# Tuning a minibinder against Csm2

The starting design is a 78-residue minibinder that lays its second and third helices against a mostly helical surface of the CRISPR system Cms protein Csm2 from Pasteurellaceae.

Target sequence: MIKEIEKITFGAGKPATIFSDIADECAKLIKKNKDVNTTTQTRKFYDELAIWNERVQQAKNQDTKFKELLPFIKMLKAKVAYAKGRNHIDENFVKVFNKVIDEINDRETLRDAKLFMEAVIGYCKLYELTND

Starting design: MNVNLSPTTAAEARRALRRLRREFRIALARRGGDDEDEIREDFSFGAGVLADFIRRGDYEAFGKFLRLLVRYVERLAA

The predicted pose of the binder on its target:
Amino acid sequence: MIKEIEKITFGAGKPATIFSDIADECAKLIKKNKDVNTTTQTRKFYDELAIWNERVQQAKNQDTKFKELLPFIKMLKAKVAYAKGRNHIDENFVKVFNKVIDEINDRETLRDAKLFMEAVIGYCKLYELTND
Amino acid sequence: MNVNLSPTTAAEARRALRRLRREFRIALARRGGDDEDEIREDFSFGAGVLADFIRRGDYEAFGKFLRLLVRYVERLAA
């Protein structure tokens, strides 16, 4: 297990630096391979996760909506595997994203996952824009 | 750029973000170019990250990310 990925925990047990140092560490791991994992390719997985989180947050009964949408959230793991098979992303992104999805089990951890991936993509983008 | 990099309250963080947005608009206007919309979108995403840290009261995370986004805006103006 890559040690950066082991630190990904959401909900009540989440580390104080989950959205800062841990997200930064994961972004550095993802940007290590400059030939793949462009923000264009990785951001789309964040965008889908954000849509699911928004639909849960906007629902009258958020717990019921979360349970309804969980199969589609889990389906993102298959989409990531497909993208890796096409060489748009590498194993490091897959391991980070799969751990994120695995840590989702309720509306709170879904929100944490969305915020975590937002931070990761943010750091990735900044590294992409400032590193030649 | 004179932005408070170590805010400890929501009010301080909001002021820092507002100052950064102003500095970004100035830098973008001076730079110009055909890629203005792409640059605006990139900044908007980063500003969104900062806004989410304010909403959660995570000012340590805010400051860490803010320093990187400030460097980006400074390079834009260079």

Binder helix 2 runs from target K125 past E118 to F19, while helix 3 covers target Y123 and L126. All structures and outcomes here are computed from models of the interface, not measured. Each design adds a mutation to the current lead, the best design so far.

## Design 1: V49R

Binder V49, in helix 2, rests against target E118. Should we expect V49R to boost binding?

Prediction: No, expect a steep decline. The variant has no reliable pose. Arginine could in principle pair with the glutamate, but it may be too long for this space.

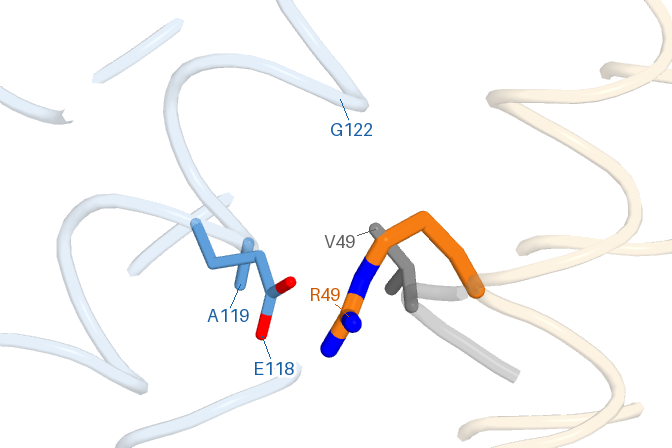
V49R beside target E118, A119 and G122, with the old side chain gray, the new one orange and target residues blue. These views use one predicted model apiece and draw its polar contacts as dashes; the discussion ignores those that don't recur across predictions.

## Design 2: D42L

Binder D42, in helix 2, touches target L129 and forms a salt bridge with K125. Does D42L impair binding?

Prediction: Yes, modelled binding is impaired, and the binder's placement becomes uncertain. Leucine cannot pair with the lysine's charge, a likely cause.

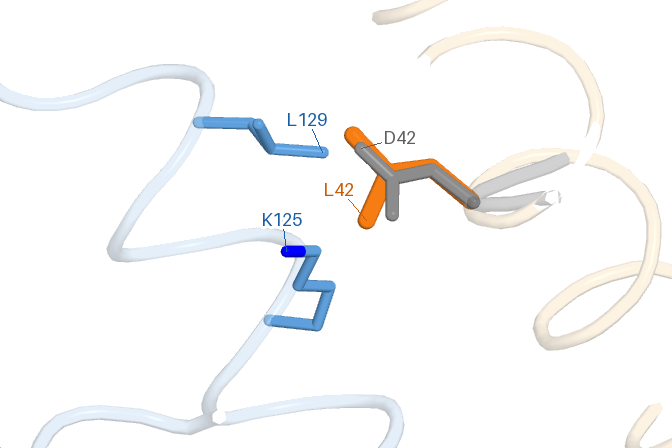
D42L laid onto the lead's pose, with target K125 and L129.

## Design 3: R75M

Binder R75, in helix 3, lies against target T130 and hydrogen-bonds to its backbone. Claim: the R75M variant binds better than the current lead. Agree or disagree?

Prediction: Agree, it is expected to bind better. M75 keeps the T130 contact without the hydrogen bond, and binder A61 gains target F19. Packing may matter more here than a polar bond. R75M is carried forward.

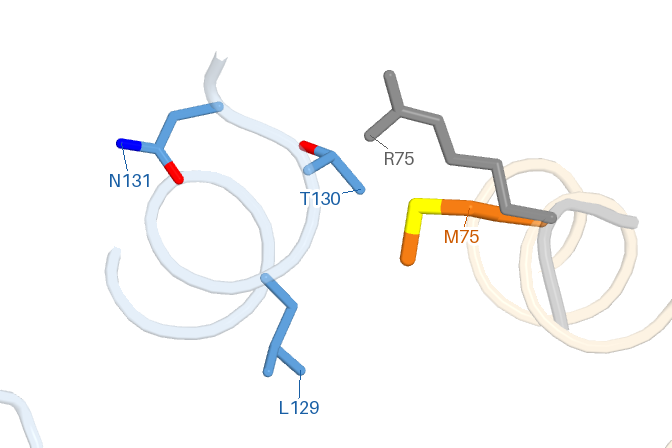
R75M with target L129, T130 and N131.

## Design 4: D58E

Binder D58, in the loop between helices 2 and 3, only grazes target F19. Could you say whether D58E is a favorable change?

Prediction: Yes, it is computed to be highly favorable. E58 settles against F19, probably because its extra methylene reaches the ring. Binder R56 shifts its packing from target F19 to R111, and binder Y72 leaves target L126. The current lead becomes D58E/R75M.

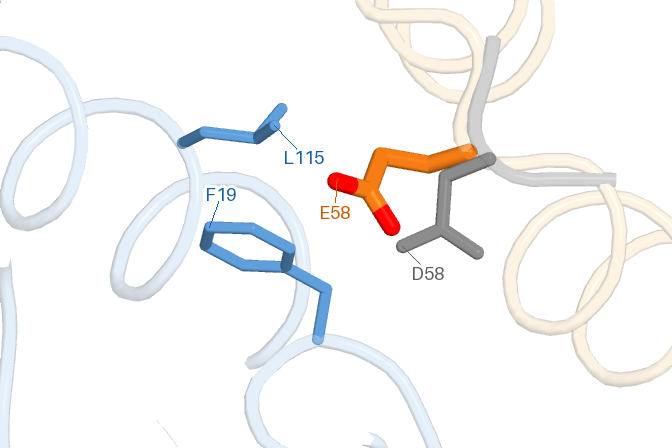
D58E with target F19 and L115.

## Design 5: D42L

In the D58E/R75M lead, binder D42 still meets target L129 and pairs with K125. Is D42L deleterious in this setting?

Prediction: Yes, severely so for modelled binding. Again no dependable pose emerges. Losses in both backgrounds suggest that the salt bridge helps hold the binder in place.

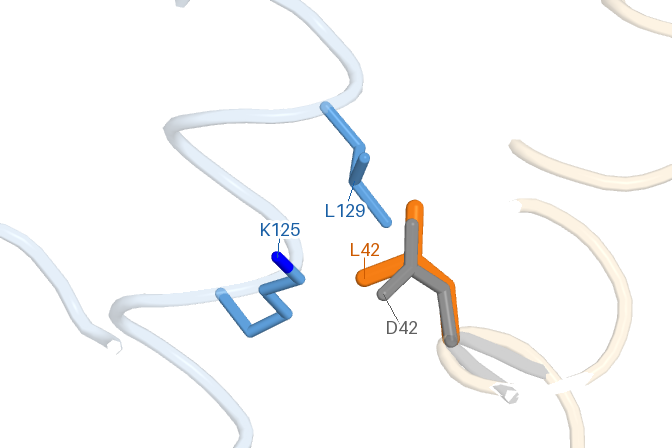
D42L superimposed on the lead's pose, near target K125 and L129.

## Design 6: K64R

Binder K64, in helix 3, touches target S20 and Y123 and forms salt bridges with D21 and D24. Should we expect K64R to boost binding?

Prediction: No, expect a large drop. R64 retains only the D21 bridge, and binder D52 loses its bridge to target K114. The charge is unchanged, so arginine's broad tip probably fits less well than lysine's.

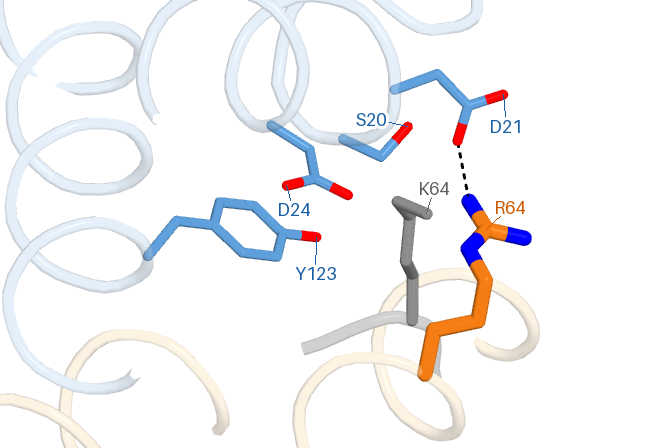
K64R among target S20, D21, D24 and Y123.

## Design 7: F53T

Binder F53, in helix 2, nestles against target F19 and L115. Does F53T impair binding?

Prediction: Yes, predicted binding is greatly impaired. T53 makes no lasting contact, and the binder sits differently. Threonine is likely too small and polar for this hydrophobic patch.

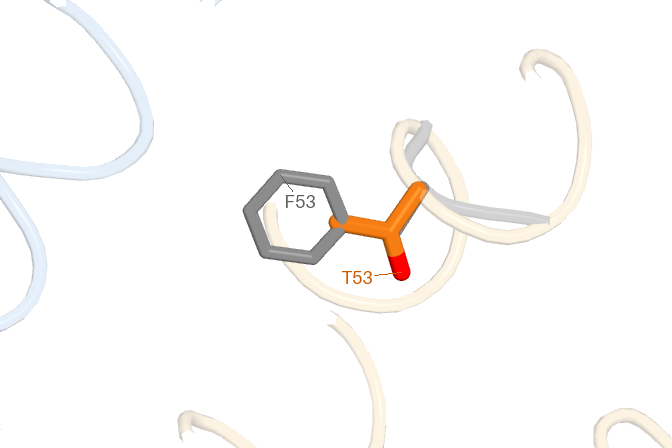
F53T, with the lead laid onto the variant's pose and no target residue near enough to draw.

## Design 8: E58K

Binder E58 leans on target F19 from the loop. Claim: the E58K variant binds better than the current lead. Agree or disagree?

Prediction: Disagree; it is expected to bind far worse. The pose changes, and K58 has no consistent target partner. Lysine has ample reach, so glutamate's advantage may combine length with negative charge.

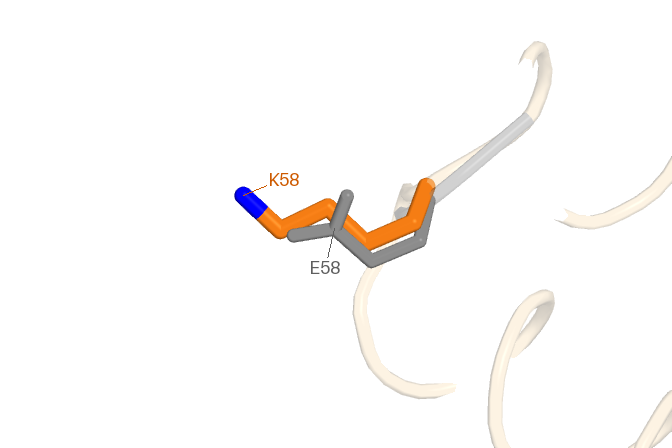
E58K, with the lead overlaid on the variant's pose and no target residue in drawing range.

## Design 9: V49K

Binder V49 still sits against target E118. Would you call V49K a favorable change?

Prediction: No, it is computed to be very unfavorable. As with arginine, the binder cannot be placed with confidence. A possible charge pair apparently does not offset the cost of a long side chain.

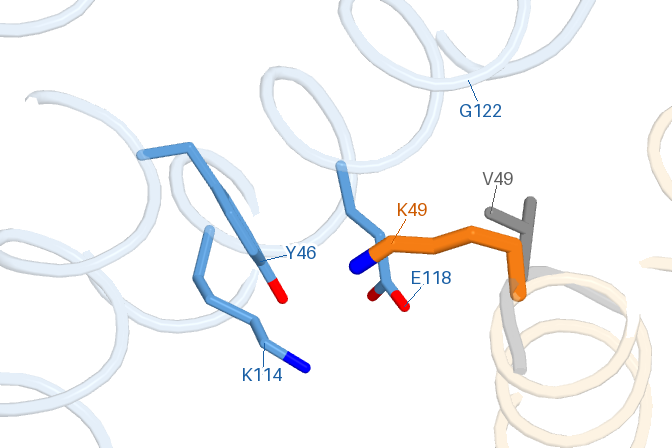
V49K laid onto the lead's pose, with target Y46, K114, E118 and G122.

## Design 10: K64N

Binder K64 bridges target D21 and D24 while touching S20 and Y123. Is K64N deleterious to binding?

Prediction: Yes, modelled binding falls sharply. N64 reaches only S20, and binder L68 loses target Y127. Taken with K64R, this suggests that the site needs both lysine's charge and its shape.

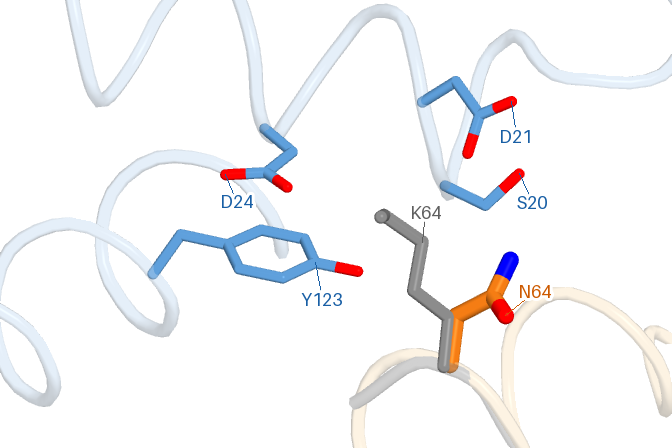
K64N with target S20, D21, D24 and Y123.

## Design 11: F65L

Binder F65, in helix 3, covers target G122, Y123 and L126. Should we expect F65L to boost binding?

Prediction: No, expect a major decline, with no trustworthy pose. Leucine is also hydrophobic, but it probably cannot fill the space over the target's glycine as a flat ring does.

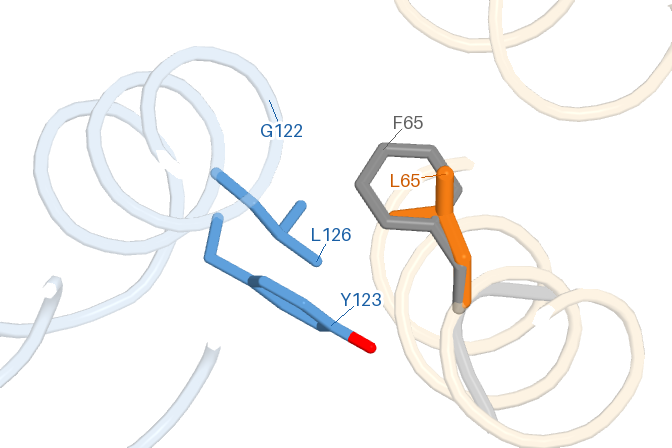
F65L with target G122, Y123 and L126.

## Design 12: D52R

Binder D52, in helix 2, pairs with target K114 but also touches the like-charged E118. Does D52R impair binding?

Prediction: Yes, predicted binding is much weaker. R52 forms a salt bridge with E118 but now lies near the positive K114, and binder F53 loses target L115 while gaining S20. Exchanging one repulsion for another while disturbing nearby packing may explain the loss.

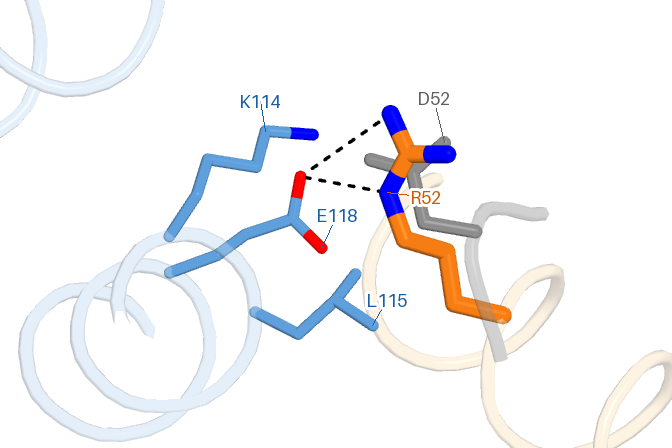
D52R with target K114, L115 and E118.

## Design 13: V49M

Binder V49 has target E118 as its only partner. Claim: the V49M variant, with an uncharged replacement, binds better than the current lead. Agree or disagree?

Prediction: Disagree; it is expected to bind much worse. M49 touches target E118, A119 and G122, yet binder D52 loses its K114 bridge and E118 packing, and binder F53 loses target L115. All three longer residues fare poorly here, which points to crowding.

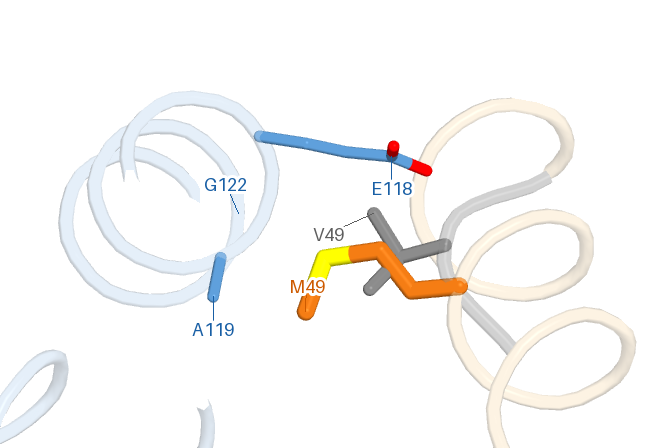
V49M with target E118, A119 and G122.

## Design 14: F45Y

Binder F45, in helix 2, tucks among target R43, Y46, I121 and G122. May I ask whether F45Y is favorable?

Prediction: No, it is computed to be strongly unfavorable. The binder adopts another pose, with Y45 against target W52, F72 and K79. The original site may have no room for the added hydroxyl.

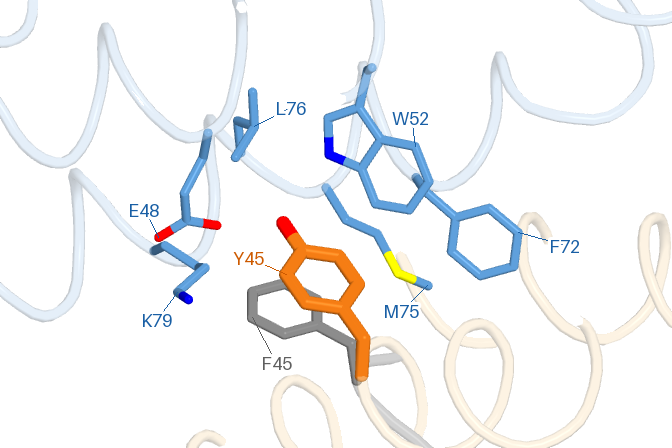
F45Y, with the lead laid onto the variant's pose, near target E48, W52, F72, M75, L76 and K79.

## Design 15: G46L

Binder G46, in helix 2, makes no regular contact with the target. Is G46L deleterious to binding?

Prediction: No; it improves modelled binding. L46 meets target G122, K125 and L126, although binder F45 gives up target Y46 and G122. Leucine probably fills a gap, and it may also steady the helix better than glycine. G46L joins the current lead.

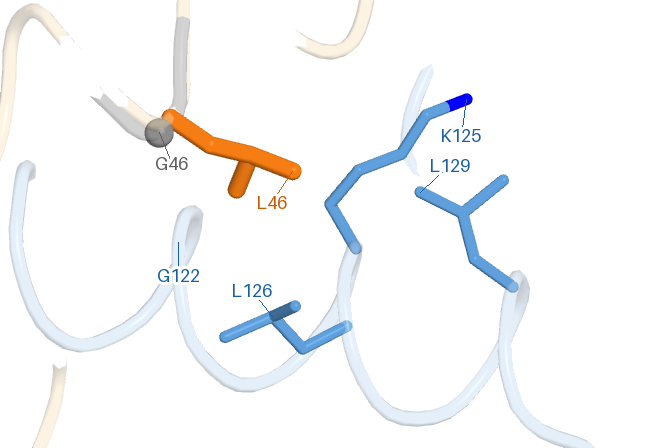
G46L with target G122, K125, L126 and L129.

## Design 16: A61Q

Binder A61, in helix 3, sits against target loop residues F19 and S20. Should we expect A61Q to boost binding?

Prediction: No, expect a large decline. Q61 keeps only S20, binder D52 loses its bridge to target K114, and binder F53 loses target L115. Gains elsewhere, including a hydrogen bond from binder R71 to the target T130 backbone, do not compensate. The larger residue may nudge the binder out of its close fit.

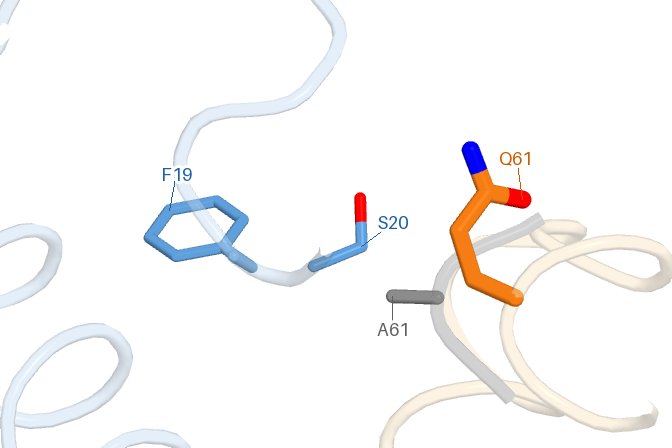
A61Q with target F19 and S20.

## G46L/D58E/R75M and what this target wants

The best design overall is G46L/D58E/R75M. It is predicted to bind far better than the start, with a confidently modelled interface.

Final design: MNVNLSPTTAAEARRALRRLRREFRIALARRGGDDEDEIREDFSFLAGVLADFIRRGEYEAFGKFLRLLVRYVEMLAA

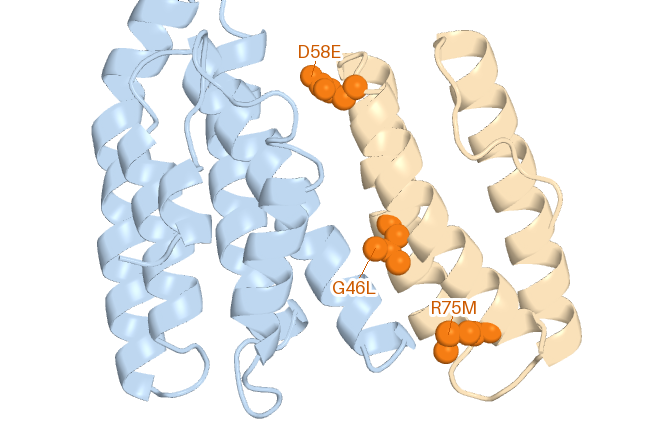
The whole complex, with the target pale blue, the binder pale orange and the G46L/D58E/R75M side chains as orange spheres.

The predictions favor a hydrophobic center, with phenylalanines at binder positions 45, 53 and 65 and leucine at 46, covering target F19, L115 and the surface from I121 to L126. Around it they favor matched charges: binder D42 with target K125, binder D52 with target K114, and binder K64 with target D21 and D24. At the edges they prefer binder E58 against target F19 and binder M75 against target T130.

They also favor keeping binder V49 and A61 small. The changes to avoid are longer side chains at those two positions, smaller or hydroxyl-bearing replacements for the phenylalanines, a positive charge at 58, and disruption of the salt bridges, even by a swap as mild as lysine to arginine.